Variants of a minibinder against a Rhodobacterales bS18-alanine N-acetyltransferase

The starting design was a 68-residue minibinder whose first and third helices lay across the strands of its target, the [ribosomal protein bS18]-alanine N-acetyltransferase from Rhodobacterales. All structures and effects on binding are a prediction model's presumably reasonable estimates, and none was measured.

Target sequence: MTPEQLEAIHEAAFTQTRPWSASEFSSFLESPLCFLVTNDESFALGRVIGPEAELLTLAVHPMTQGKGLGRICLEQFESAAQIRGAEESFLEVAADNTPAISLYKTNGYTQISHRKNYYETTDGTRRDALIFRKSLIF

Starting binder sequence: SKRYARSVRFMIENTNDEALRRELEELLASIFAADDSDEAEQAIFDRFWPLAKYFAYLADGKNPAFLQ

Structure prediction before any mutation:
């Protein structure tokens, strides 16, 4: 999957916040800290620093939603992070992104922080972010 | 629990930025001095999270994508 394909999926999936550009995806993919997992028209971009993983973004193309691809990509990200030595996984999500929050909660994530006015939206308003955490070891 | 201590030690050992290393060393000391309250853990996380983002930024040649 190319940076341009990632940009297109991300833009289709994230209509309320700034979509990431192909240039930004290219920069992440060049990073030795980062990794990509893909599944049809969906992907997750992760980063591992020592025992800590971060899910930087997870996108499912709207045309492929309803197929459980979000959960599959999340599980693939967690497995890839574990292989890289991660023992915990973190993510940030817009507080009003109910489908994503539901996905994370049903997959073992718990909220550990609330950041007010964190995301800038496409209409110029700001939205809160939640930070979630999951242990990747038992 | 000293949840973030291993991550902070990893960053101390793998950064060339003296100011970041100093901040991380102070954070590590705070982790071991803190009680087990939810308030103490939240305060540790509030310092930890921005420093981890900055570590990633510096480690990848000051790539601004890591500050998002």
């Amino acid at each position: 999957m190319t940076p341009e394909q990632l940009e297109a999926i991300h833009e289709a999936a994230f209509t309320q916040t700034r979509p990431w550009s192909a240039s930004e995806f290219s920069s992440f993919l060049e990073s030795p800290l980062c990794f990509l997992v893909t599944n049809d028209e969906s992907f997750a971009l992760g980063r591992v620093i020592g025992p800590e993983a971060e899910l930087l973004t997870l996108a499912v193309h709207p045309m492929t939603q309803g197929k459980g691809l979000g959960r599959i990509c999340l599980e693939q990200f967690e497995s890839a992070a574990q292989i890289r030595g991660a023992e915990e996984s973190f993510l940030e999500v817009a507080a009003d992104n109910t489908p994503a929050i539901s996905l994370y909660k049903t997959n073992g994530y718990t909220q550990i922080s609330h950041r007010k006015n964190y995301y800038e939206t496409t209409d110029g308003t700001r939205r809160d972010a939640l930070i979630f955490r999951k242990s990747l070891i038992f | 629990s000293k949840r973030y201590a291993r991550s902070v030690r990893f960053m101390i050992e793998n950064t060339n930025d003296e100011a970041l290393r100093r901040e991380l060393e102070e954070l590590l000391a705070s982790i071991f001095a803190a009680d087990d309250s939810d308030e103490a853990e939240q305060a540790i996380f509030d310092r930890f999270w921005p420093l981890a983002k900055y570590f990633a930024y510096l480690a990848d040649g000051k790539n601004p994508a890591f500050l998002q």

The binder's Arg3, Tyr4 and Glu41 gathered around target Arg133. From the third helix, Phe45 and Trp49 covered target Phe90 and Ile131, while Lys53 paired with target Glu54 and Glu92. The C-terminal loop rested beside target Phe28.

(1) The first candidate changed tyrosine 4 to serine in the first helix and ranked worse than the start. The tyrosine had leaned on target Phe90 and hydrogen-bonded to Arg133, whereas serine only grazed target Glu52. Binder Glu41 also lost its salt bridge to Arg133, and new contacts between binder Gln42 and target Ser113 apparently did not compensate.

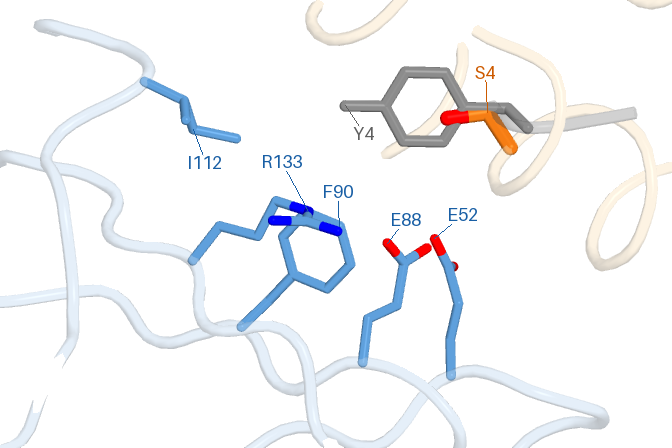
Tyrosine 4 to serine is shown near target Phe90 and Arg133, with the old side chain gray, the new one orange and target residues blue. In every panel, a dashed line is a polar contact in that particular model; the description keeps to bonds found in a majority of the models.

(2) Swapping asparagine 63 to leucine in the C-terminal loop was predicted to be neutral. Asparagine had only brushed target Ser27, and leucine found no lasting partner. Binder Phe66 lost contact with target Ser31, Cys34 and Arg47 at no evident cost.

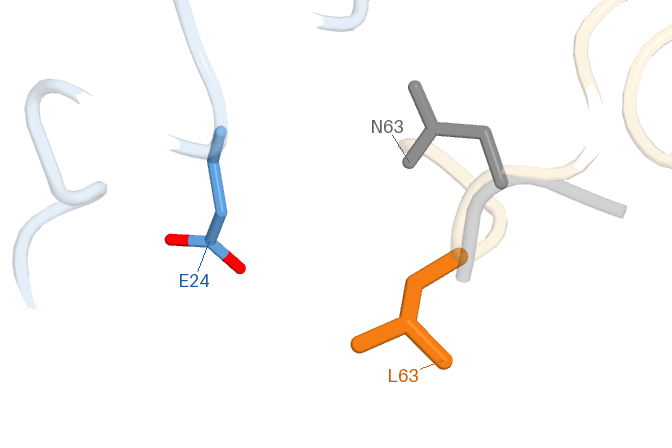
Asparagine 63 to leucine is shown near target Glu24, with the old binder overlaid on the new pose.

(3) With glutamate 41 changed to glutamine in the third helix, the design ranked about level with the start. The salt bridge to target Arg133 disappeared, as did binder Tyr4's hydrogen bond to that residue. Since both seemed dispensable, the first candidate may have suffered mainly from losing the aromatic ring.

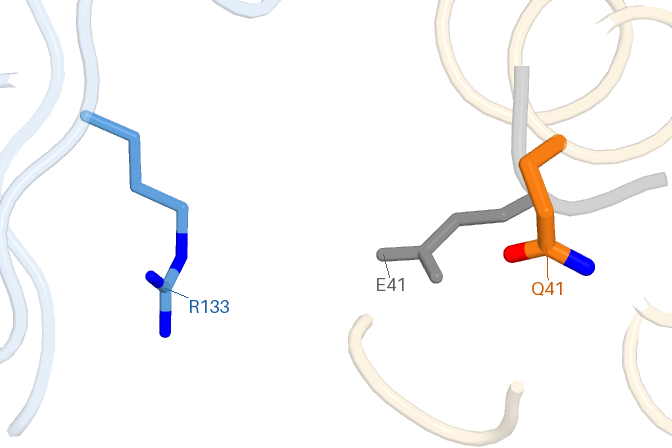
Glutamate 41 to glutamine is shown beside target Arg133.

(4) A swap of aspartate 60 to tyrosine, late in the third helix, left the ranking essentially unchanged. The ring spread over target Ser31, Pro32 and Leu33 but gave up aspartate's hydrogen bond to Ser31, and binder Ser7 and Phe66 lost some packing. These gains and losses may have cancelled.

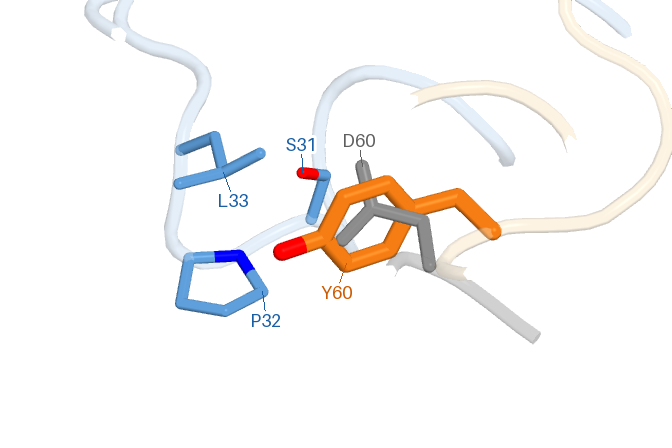
Aspartate 60 to tyrosine is shown with target Ser31, Pro32 and Leu33.

(5) Changing phenylalanine 66 to leucine in the C-terminal loop was predicted to be neutral. The ring had touched target Phe28, Ser31, Cys34 and Arg47, and the smaller leucine kept only Phe28. As in the second candidate, the other contacts appeared to add little.

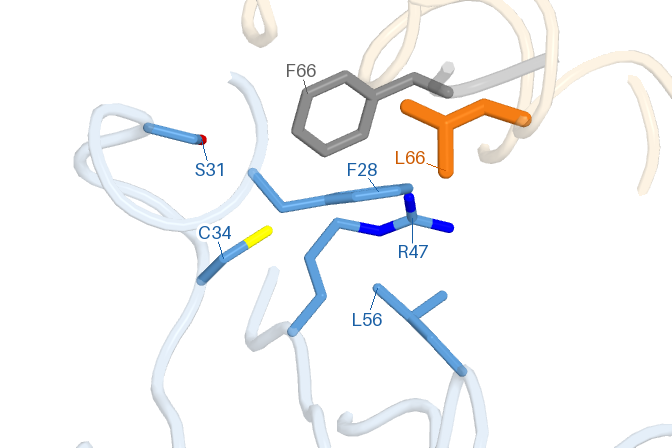
Phenylalanine 66 to leucine is shown among target Phe28, Ser31, Cys34 and Arg47.

(6) The candidate carrying lysine 62 to valine, in the same loop, ranked better and replaced the start as the running best. Lysine had held no stable contact, whereas valine settled against target Ser27 and Phe28, plausibly because a compact nonpolar group suited the aromatic surface. Nearby, binder Ala59 reached target Leu33, binder Asp60 paired with target Arg47, and binder Leu67 met target Trp20, although binder Ala65 and Phe66 gave up some packing.

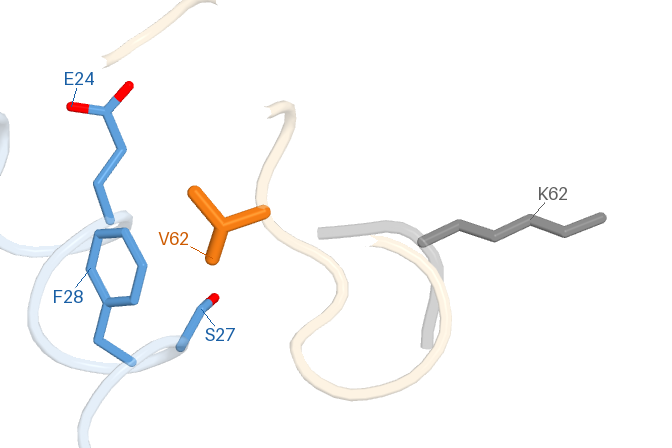
Lysine 62 to valine is shown with target Glu24, Ser27 and Phe28, the old binder overlaid on the new pose.

(7) Swapping phenylalanine 48 to tyrosine in the third helix made no appreciable difference against the running best. Tyrosine lay more fully against target Glu52, which phenylalanine had only skimmed, and binder Gln68 reached target Phe14. Neither added contact seemed to count for much.

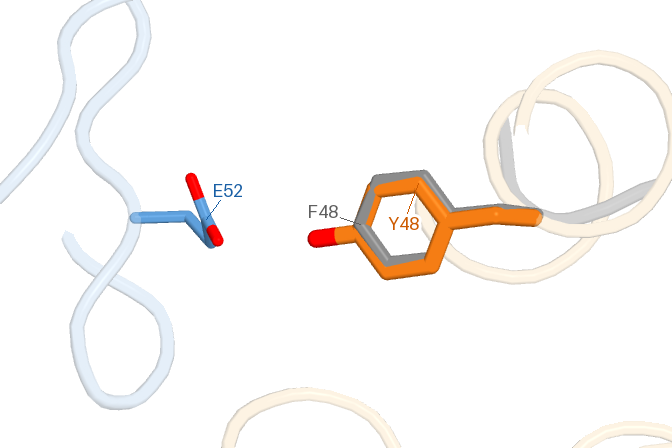
Phenylalanine 48 to tyrosine is shown beside target Glu52.

(8) Three swaps made together, lysine 53 to arginine, alanine 59 to leucine and glutamine 68 to arginine, were predicted to be deleterious. In the third helix, residue 53 still bridged to target Glu54 and Glu92 near the like-charged Arg47, and residue 59 still touched target Leu33. The terminal residue stayed on target Tyr119. These unchanged contacts did not explain the decline, and no single swap could be blamed.

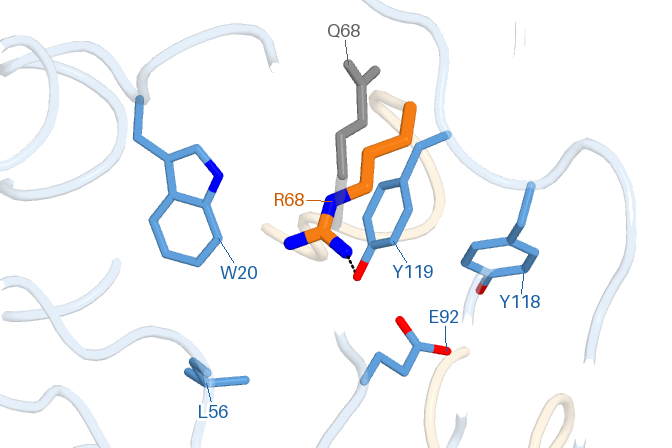
Glutamine 68 to arginine is shown near target Trp20, Tyr118 and Tyr119, with the old binder overlaid on the new pose.

(9) A candidate with glutamine 68 changed to leucine ranked about the same as the running best. Leucine kept the contact with target Tyr119 and added Tyr118, but extra nonpolar contact at a presumably mobile chain end seemed to offer little.

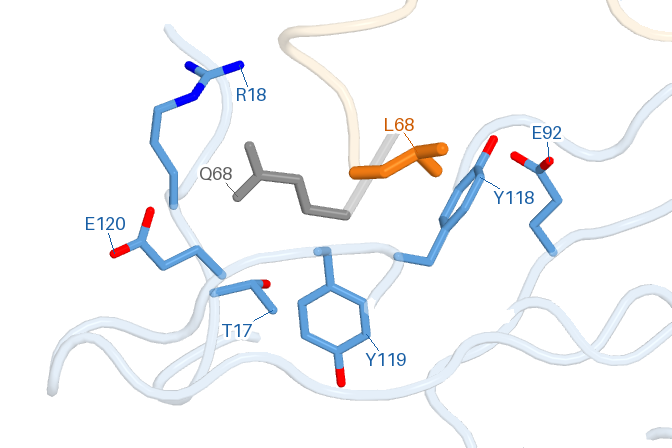
Glutamine 68 to leucine is shown near target Arg18, Tyr118 and Tyr119.

(10) In the first helix, serine 7 to valine was predicted to be neutral. Valine remained against target Pro51 and Glu52 and also reached Ile49, perhaps offsetting the loss of serine's hydrogen bond to Glu52. Elsewhere, binder Gln68 left target Tyr119.

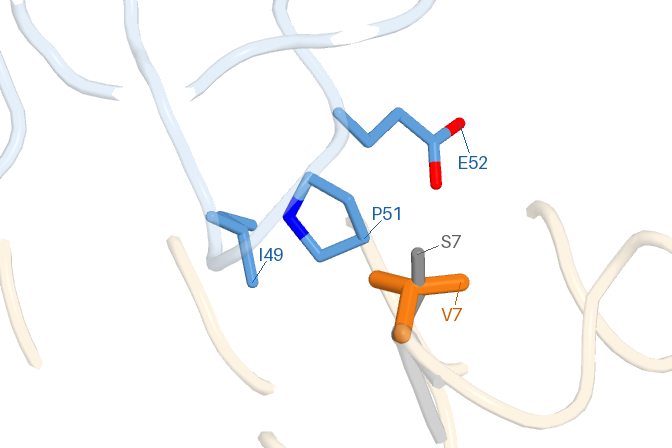
Serine 7 to valine is shown with target Ile49, Pro51 and Glu52.

(11) When alanine 59 was swapped to isoleucine in the third helix, the design ranked far better and became the running best, retaining Val62. Alanine had touched only target Leu33, while isoleucine covered Pro32 as well. Binder Phe55 also reached Leu33, binder Val62 met target Glu24, and binder Ser7 hydrogen-bonded to the backbone of target Ile49. The β-branched side chain probably fitted this nonpolar loop closely. Leucine had not reached Pro32 in the eighth candidate, although the accompanying swaps clouded that comparison.

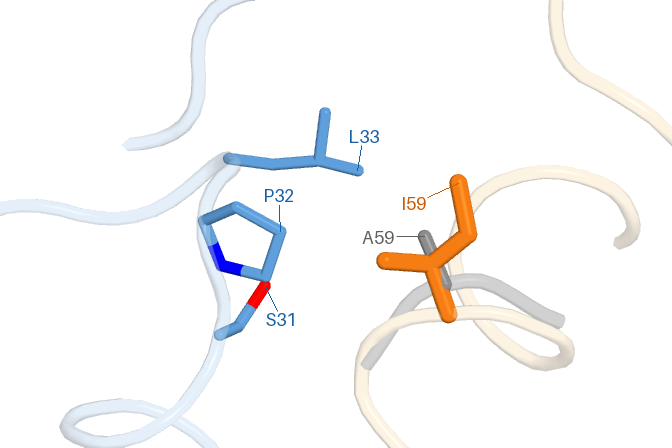
Alanine 59 to isoleucine is shown with target Ser31, Pro32 and Leu33.

(12) Reversing a charge near the N-terminus, arginine 3 to glutamate, gave a candidate that ranked worse. Arginine had paired with target Glu88 while lying near Arg133. Glutamate paired with Arg133 instead and faced the like charge of Glu88. Binder Tyr4 and Glu41 both lost their bonds to Arg133, but the third candidate had tolerated that, so replacing attraction to Glu88 with repulsion was the likelier cause.

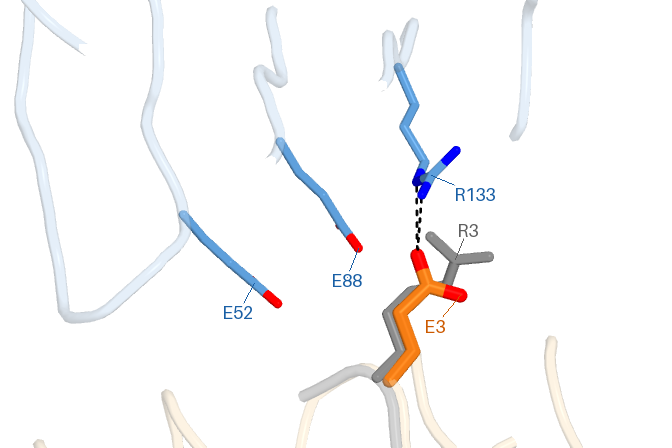
Arginine 3 to glutamate is shown with target Glu52, Glu88 and Arg133.

(13) The combination of phenylalanine 48 to glutamine, asparagine 63 to proline and alanine 65 to glutamate was predicted to be beneficial, and all three entered the running best. Gln48 hydrogen-bonded to target Glu52, which phenylalanine had scarcely reached. In the loop, where alanine had lacked a steady partner, Glu65 formed a salt bridge with target Arg18 and lay against Tyr118 and Tyr119; binder Phe66 joined it on Tyr118. Pro63, like the asparagine, made no lasting contact but may have stiffened the loop. The contribution of each swap could not be separated.

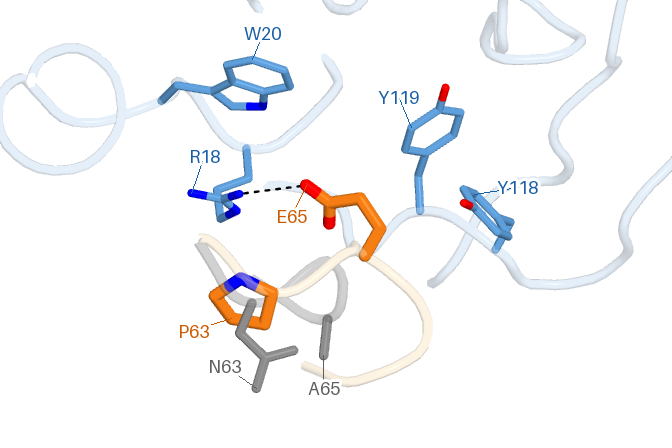
Alanine 65 to glutamate and asparagine 63 to proline are shown with target Arg18, Trp20, Tyr118 and Tyr119.

(14) Arginine 3 to glutamate, applied to this new running best, ranked worse. Glutamate again exchanged the salt bridge with target Glu88 for one with Arg133, which lost its bonds to binder Tyr4 and Glu41. Binder Asp46 also parted from target Arg115. The same outcome in two backgrounds suggested that an acid was poorly suited beside Glu88.

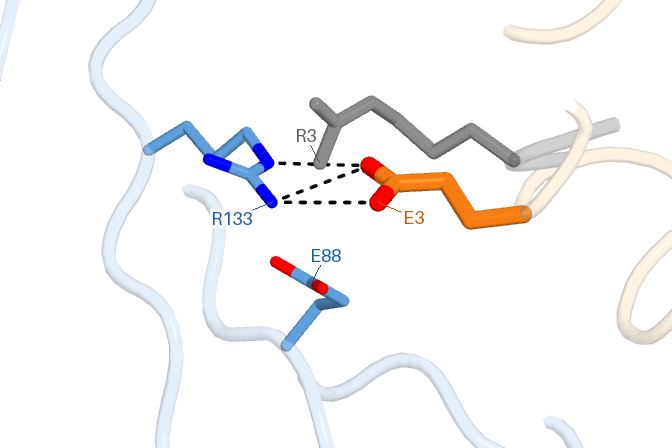
Arginine 3 to glutamate is shown beside target Glu88 and Arg133.

(15) A candidate combining arginine 3 to phenylalanine, phenylalanine 45 to valine and alanine 56 to isoleucine ranked far worse. Phe3 spread over target Pro51, Glu52, Glu87, Glu88 and Phe90, a largely acidic patch, without arginine's salt bridge. In the third helix, Val45 kept target Ile112 and Ile131 but lost Phe90 and Ser113, while Ile56 added target Leu33 and Ile49 to alanine's contact with Arg47. The binder shifted, and its Arg6 and Ser7 came away from target Pro51. Lost charge pairing, reduced aromatic packing or crowding could each have contributed.

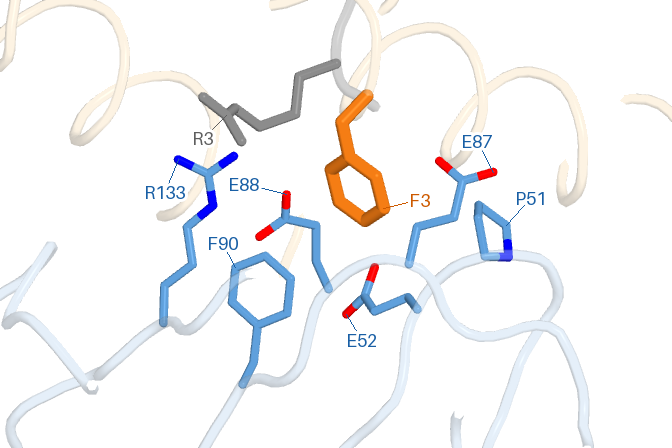
Arginine 3 to phenylalanine is shown among target Pro51, Glu52, Glu87, Glu88, Phe90 and Arg133.

(16) Swapping aspartate 60 to asparagine was predicted to be deleterious. The amide still touched target Ser31 but lost the hydrogen bond to it, the contact with Phe28 and the salt bridge to Arg47. Binder Val62 and Glu65 also lost contacts. The charge probably helped anchor this region; the neutral tyrosine swap had been made before that salt bridge appeared.

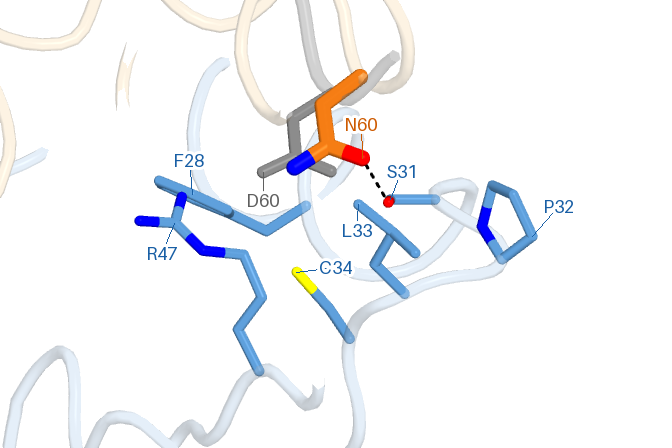
Aspartate 60 to asparagine is shown with target Phe28, Ser31 and Arg47.

The best design overall was the thirteenth candidate, which differed from the start by Gln48, Ile59, Val62, Pro63 and Glu65. It ranked far better than the start, and its interface was predicted with confidence.

Final binder sequence: SKRYARSVRFMIENTNDEALRRELEELLASIFAADDSDEAEQAIFDRQWPLAKYFAYLIDGVPPEFLQ

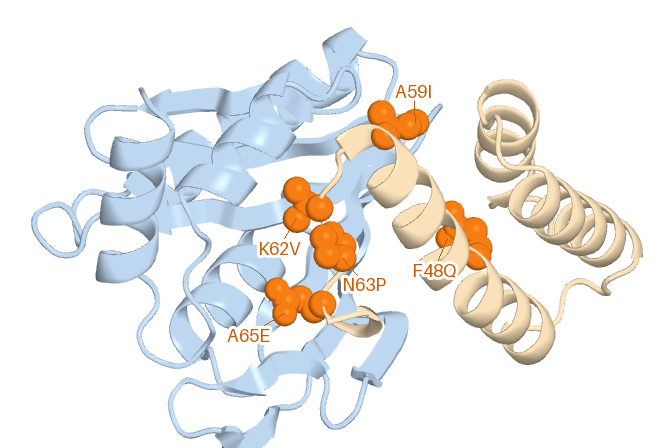
The final complex is shown with the target pale blue, the binder pale orange and the side chains that differ from the start as orange spheres.

Against this target, the predictions favored branched nonpolar side chains at two binder positions: above all isoleucine at 59, on target Pro32 and Leu33, and also valine at 62, on target Phe28. They favored keeping tyrosine at 4 against target Phe90, arginine at 3 beside target Glu88, and aspartate at 60 paired with target Arg47. Binder Gln48, Pro63 and Glu65 were supported only as a set. The binder's aromatic Phe45 and Trp49 and basic Lys53 held the center of the modelled interface, though none was tested alone. The predictions argued against an acid at 3, serine at 4, asparagine at 60, and the combinations of Phe3, Val45 and Ile56 or of Arg53, Leu59 and Arg68. Extra nonpolar contact at 7 or 68 brought no predicted gain.